Stepwise mutation of a minibinder against a thioesterase domain-containing protein

The starting design was a 71-residue minibinder that rested two helices against its target, a thioesterase domain-containing protein. All structures and effects on binding described here came from computational prediction, not from experiment.

Target sequence: MTTLWISHTQPRRIRRSPPHHPSCIHASTLVYKAVCTMQVTIRPHHLAANGYLHAGTVVTLADTACGFGCLASLPEGAHNFTTIELKSNFLRTATSGRLRATATLVHGGRRTQVWDATVVDDDERTLALFRCTQMLLYPK

Starting binder sequence: NNILRKMIRYVKEQLKGKIKEYNDLLEEYNDKEPSEEEKKRAKAAMKEVESEIDILEDLLEALEEEEKEEN

Predicted starting complex, target first:
Amino acid sequence: MTTLWISHTQPRRIRRSPPHHPSCIHASTLVYKAVCTMQVTIRPHHLAANGYLHAGTVVTLADTACGFGCLASLPEGAHNFTTIELKSNFLRTATSGRLRATATLVHGGRRTQVWDATVVDDDERTLALFRCTQMLLYPK
Amino acid sequence: NNILRKMIRYVKEQLKGKIKEYNDLLEEYNDKEPSEEEKKRAKAAMKEVESEIDILEDLLEALEEEEKEEN
Repeated sequence: MTTLWISHTQPRRIRRSPPHHPSCIHASTLVYKAVCTMQVTIRPHHLAANGYLHAGTVVTLADTACGFGCLASLPEGAHNFTTIELKSNFLRTATSGRLRATATLVHGGRRTQVWDATVVDDDERTLALFRCTQMLLYPK
Repeated sequence: NNILRKMIRYVKEQLKGKIKEYNDLLEEYNDKEPSEEEKKRAKAAMKEVESEIDILEDLLEALEEEEKEEN
């Protein structure tokens, strides 16, 4: 069972996790004052042939956490966003347990937002650093 | 506002883009008579895109299950 927790800018959780299912990716989203946390259980298909996590798995988790944070933090009038820049640094790998991406709002402008994310393992060891810039979209 | 609905739409759009990216790589791999090195690079790129698709599909399933329970 994949778990998703979403809270708004107030310190509260949208939903408690249901029971875990070992074969599922867990997605928990928690937003406290522009912070979004997501986590996923590592499964064999996330690992490349060399035994390391696919970079795509790690980047996608971080980018999605930033995107969800942005959607939850859209200023009045904005209805969506597009990512115009991103960067990742891969520091370590993991082969089992969970990946947890925590996205934090760095700049909350009317036209752009900048989000940082870190991806850690169950031991709180940093696997990746991530930053992206979203351009906010307004109706015409 | 339903933030969950916005998240579902976001993931669906990302997934569409990644599926197109995969299909473009597959077409390049099959159509352009690539060298063995180009084939190897294309295959590796396709595997990375597959990993992105896999995690997006799992996220979408979780989000849609959450939406179902809310209703």

On the binder's first helix, Ile3, Met7, Tyr10 and Val11 covered a largely hydrophobic target patch around Phe68 and Leu71. On its second, Ile55, Leu56, Leu59 and Leu63 lay along a surface running from target Val40 and Thr60 to Leu4, while Glu48, Ser51 and Asp54 met a more polar region containing target His45 and His54. Each trial was built on and compared with the baseline, the best design up to that point.

Trial 1 put isoleucine in place of Met7 and threonine in place of Asp58, and predicted affinity decreased sharply. Met7 had reached target Leu4, Ile6 and Phe68, whereas isoleucine kept only Phe68. Thr58 lost aspartate's faint contacts, including one with target Arg43, and the binder shifted. Either mutation could have contributed.

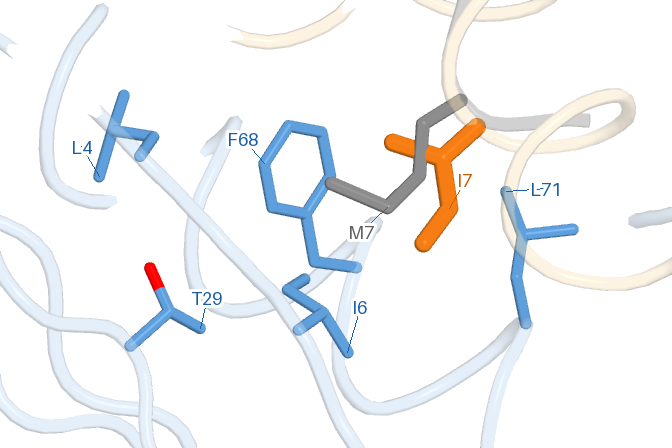
Isoleucine in place of Met7 near target Leu4, Ile6 and Phe68, with the old side chain gray, the new one orange and target residues blue. Only one of the repeated predictions is pictured each time, with dashes for its possible hydrogen bonds; the text goes by what most predictions agree on, which may be fewer bonds.

In trial 2, methionine in place of Glu66 left predicted affinity essentially unchanged. Glutamate had only grazed target Arg15, while methionine lay against target Leu4 and Ser23. Binder Asp58 also formed a salt bridge with target Arg43, but these additions brought no evident benefit.

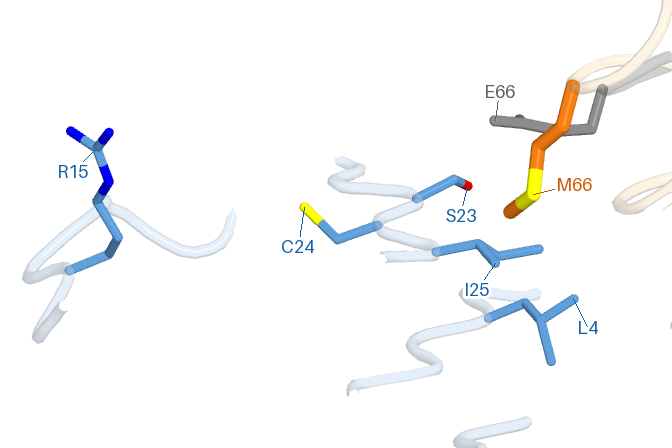
Methionine in place of Glu66, with target Leu4, Arg15 and Ser23.

Trial 3, with tryptophan in place of Val11 and proline in place of Ile55, underperformed severely in silico. The variant could not be placed reliably on the target. Proline may have distorted the second helix where isoleucine had met target Val40, Thr60 and Leu61, and tryptophan may have been too large for valine's spot beside target Phe68.

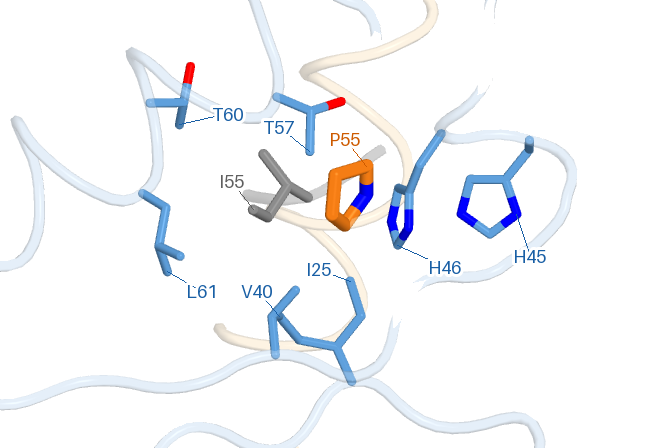
Proline in place of Ile55, laid onto the earlier design's pose, with target Val40, Thr60 and Leu61.

Glutamine in place of Glu66 and serine in place of Glu69 were computed to be neutral in trial 4. Gln66 merely brushed target Trp5, and position 69 made no lasting contact before or after. Although the binder shifted, these peripheral charges appeared dispensable.

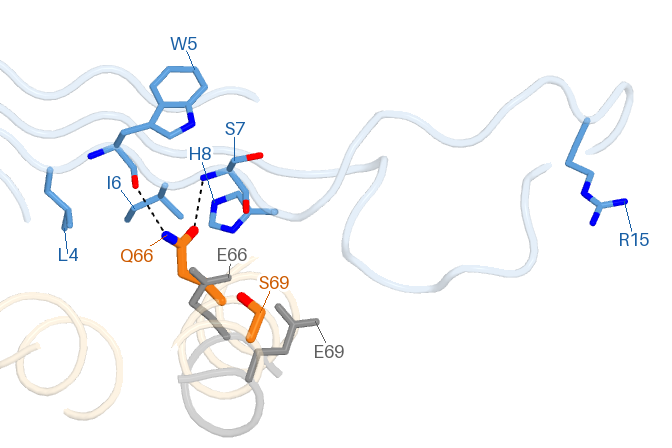
Glutamine in place of Glu66 and serine in place of Glu69, with target Trp5 and Arg15.

Trial 5 introduced valine in place of Ile3, with little effect on predicted binding. The shorter side chain kept target Ala72 but no longer reached Leu71, suggesting that this edge of the hydrophobic patch tolerated a small loss of bulk.

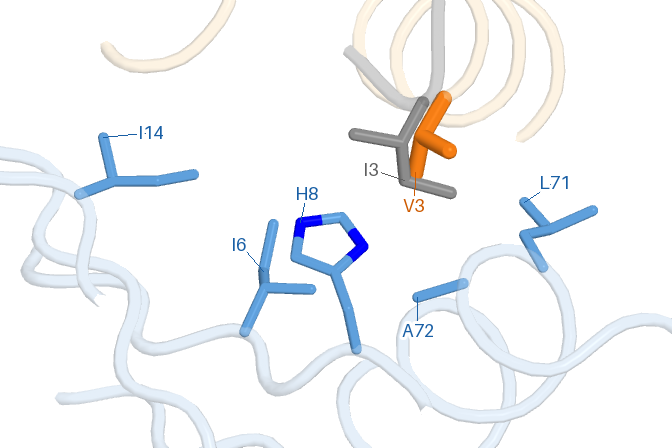
Valine in place of Ile3, with target Leu71 and Ala72.

In trial 6, isoleucine in place of Met7, now alone, was predicted to diminish binding. Contact with target Leu4 and Ile6 again disappeared, leaving Phe68. Methionine's long, flexible chain probably spanned this surface better than a short, branched one. The milder decline than in trial 1 suggested that replacing Asp58 had added to the loss there.

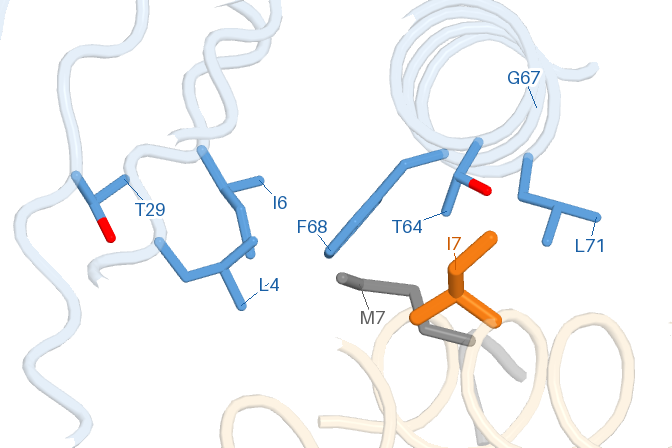
Isoleucine in place of Met7, with target Leu4, Ile6 and Phe68.

Trial 7 combined glutamine in place of Ile55 with tyrosine in place of Glu66 and was computed to be unfavorable. Gln55 hydrogen-bonded to the backbone of target Thr57 and stayed against Thr60, but gave up Val40 and Leu61. Tyr66 reached target Ile14. Since position 66 had tolerated other residues, lost hydrophobic contact at 55 was the likelier cause, though it was not tested separately.

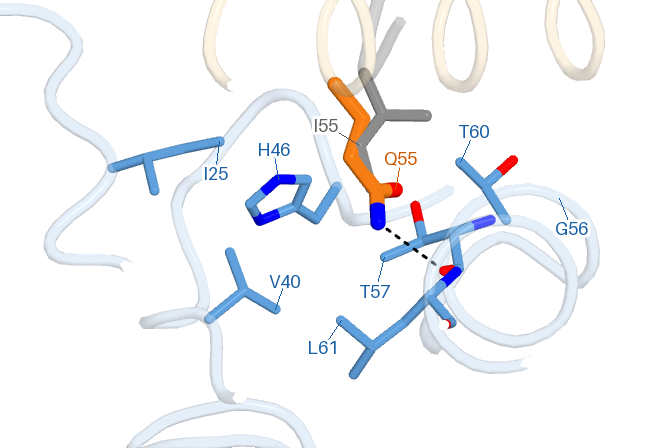
Glutamine in place of Ile55, with target Val40, Thr57, Thr60 and Leu61.

With phenylalanine in place of Met7 and alanine in place of Lys47, predicted affinity decreased in trial 8. The ring traded target Leu4 and Ile6 for Met38, Thr64 and Leu71. It retained Phe68, but binder Tyr10 and Val11 both lost touch with that residue, perhaps through crowding. Position 47 only skimmed target His54 in either form, making it the less likely contributor.

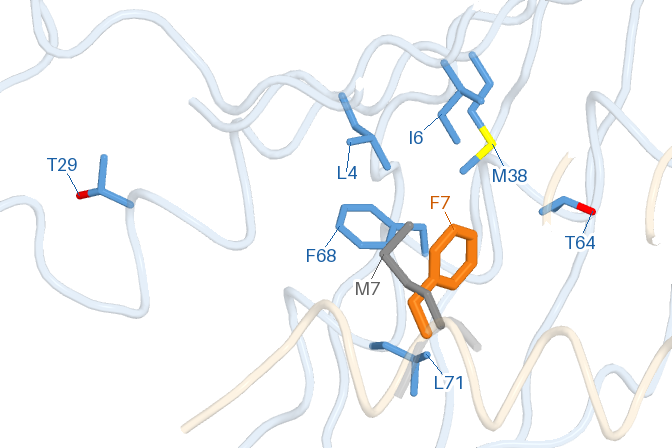
Phenylalanine in place of Met7, with target Leu4, Ile6, Met38 and Phe68.

Valine in place of Leu63 was predicted to boost binding in trial 9. Valine met the same target residues, Leu4 and Phe68, but the binder moved: Ser51 and Ile55 gained target His46, while Glu48 lost hydrogen bonds to target His54 and Ala55. The smaller side chain may have let the helix settle more comfortably, although the contacts alone did not establish why. The baseline now carried Val63.

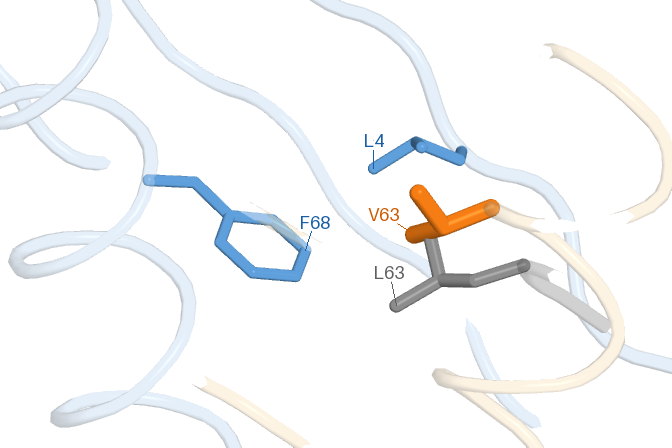
Valine in place of Leu63, with target Leu4 and Phe68.

Trial 10 placed aspartate in place of Val11, and predicted affinity held steady. Aspartate scarcely reached target Phe68, and binder Tyr10 lost target Thr64. Valine's hydrophobic contact therefore seemed to contribute little.

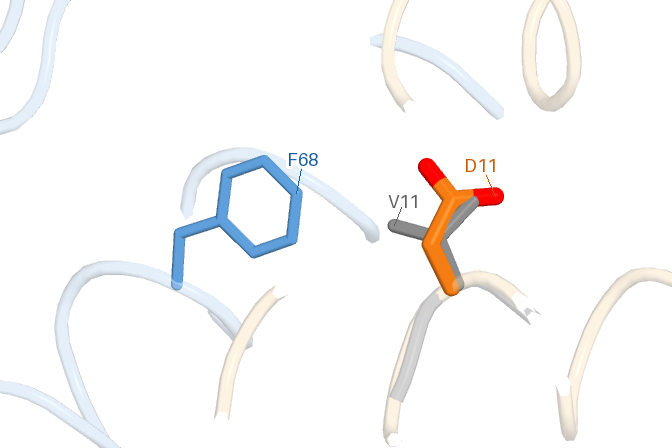
Aspartate in place of Val11, with target Phe68.

In trial 11, phenylalanine in place of Val11 was computed to be strongly unfavorable. The ring touched target Thr64 as well as Phe68, but the binder shifted, separating its Met7 from target Ile6 and its Tyr10 from target Thr64 and Gly67. Position 11 apparently accepted a charge more readily than bulk, which displaced its neighbors.

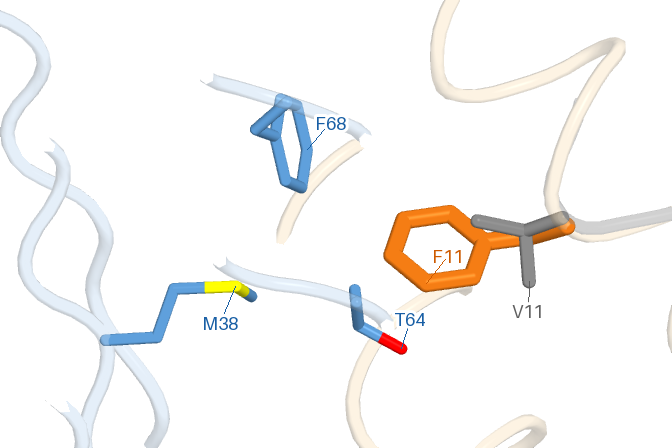
Phenylalanine in place of Val11, with the old binder laid onto the new pose, beside target Met38, Thr64 and Phe68.

Trial 12 paired valine in place of Tyr10 with aspartate in place of Glu48, and predicted affinity decreased steeply. Tyrosine had stretched across target Thr64, Gly67, Phe68, Leu71 and Phe81, of which valine kept only Leu71 and Phe81. Asp48 hydrogen-bonded to target His54 instead of the Gly56 backbone. Losing the broad aromatic surface was a plausible cause, but the two effects were not separated.

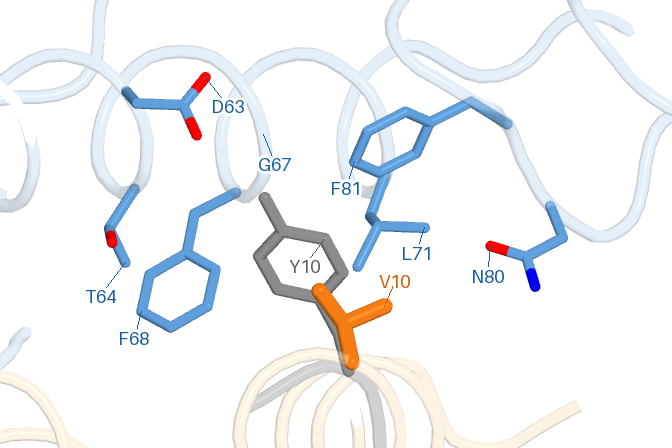
Valine in place of Tyr10, with target Thr64, Gly67, Phe68, Leu71 and Phe81.

Asparagine in place of Glu48 performed on a par with the baseline in silico in trial 13. It preserved the hydrogen bond to the backbone of target Gly56 while no longer resting against His54. Neither glutamate's charge nor its length seemed necessary, which pointed further toward Tyr10 in the preceding trial.

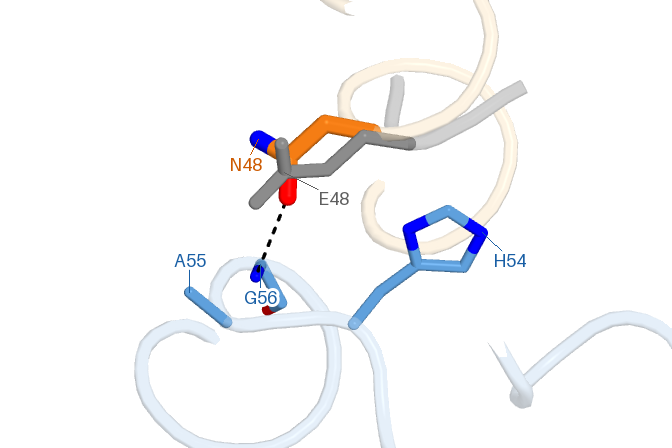
Asparagine in place of Glu48, with target His54 and Gly56.

In trial 14, glutamate in place of Ile55 was predicted to diminish binding greatly. It kept target Thr57 and Thr60 and hydrogen-bonded to the Leu61 backbone, but lost Val40 and His46. The binder shifted, and its Asp54 lost a hydrogen bond to target His45. As with glutamine, a new polar bond apparently could not replace hydrophobic contact, and partly burying a charge probably added to the cost.

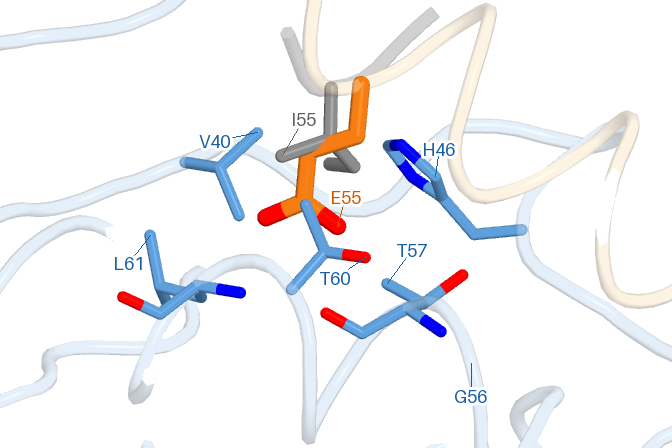
Glutamate in place of Ile55, with target Val40, His46, Thr57 and Leu61.

Histidine in place of Lys47 made no appreciable difference to computed binding in trial 15. Both side chains only grazed target His54, consistent with a position on the fringe of the interface.

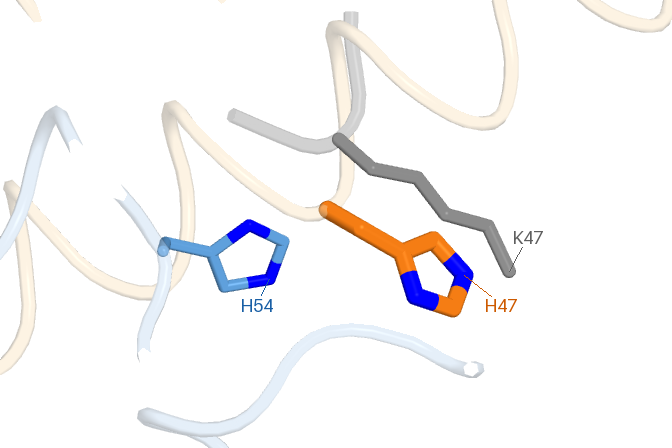
Histidine in place of Lys47, with target His54.

Trial 16, with threonine in place of Val49 and serine in place of Asp54, outperformed the baseline in silico. Position 49 stayed clear of the target. Ser54 retained aspartate's hydrogen bonds to target His45 and His46 but gave up its salt bridge with Arg43, and the binder shifted. A small, neutral side chain may have suited the histidines better, but the contacts did not explain the gain, and neither mutation was tried alone. Both were kept.

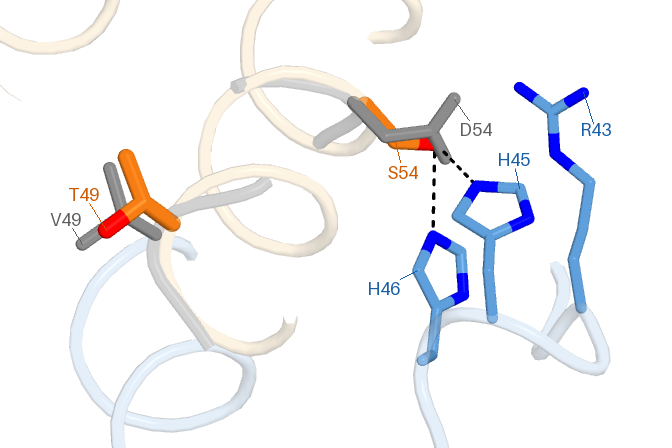
Serine in place of Asp54 and threonine in place of Val49, with target Arg43, His45 and His46.

The best design overall thus carried Thr49, Ser54 and Val63. Its interface was modelled with confidence, and its predicted binding was far better than that of the starting design.

Final binder sequence: NNILRKMIRYVKEQLKGKIKEYNDLLEEYNDKEPSEEEKKRAKAAMKETESEISILEDLLEAVEEEEKEEN

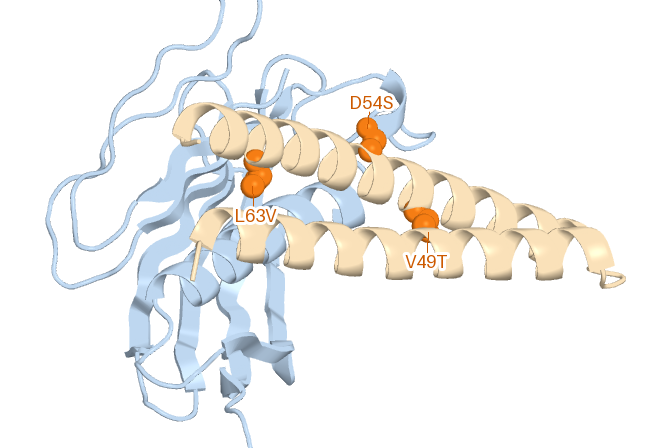
The whole final complex, with the target pale blue, the binder pale orange and side chains that differ from the start as orange spheres.

Overall, the predictions favored closely fitting hydrophobic side chains over the target surface from Phe68 to Val40. That meant flexible methionine at binder position 7, probably a broad aromatic at 10, isoleucine at 55 and compact valine at 63, with the untested Leu59 between the last two. At the polar end, the favored design had serine at 54 bonding to target His45 and His46, a partner at 48 for the target Gly56 backbone, and Asp58 paired with target Arg43. Binder positions 3, 47, 66 and 69 appeared forgiving. The predictions argued against branched or aromatic replacements at 7, large rings at 11, and polar, charged or helix-breaking residues at 55, even when these offered new contacts.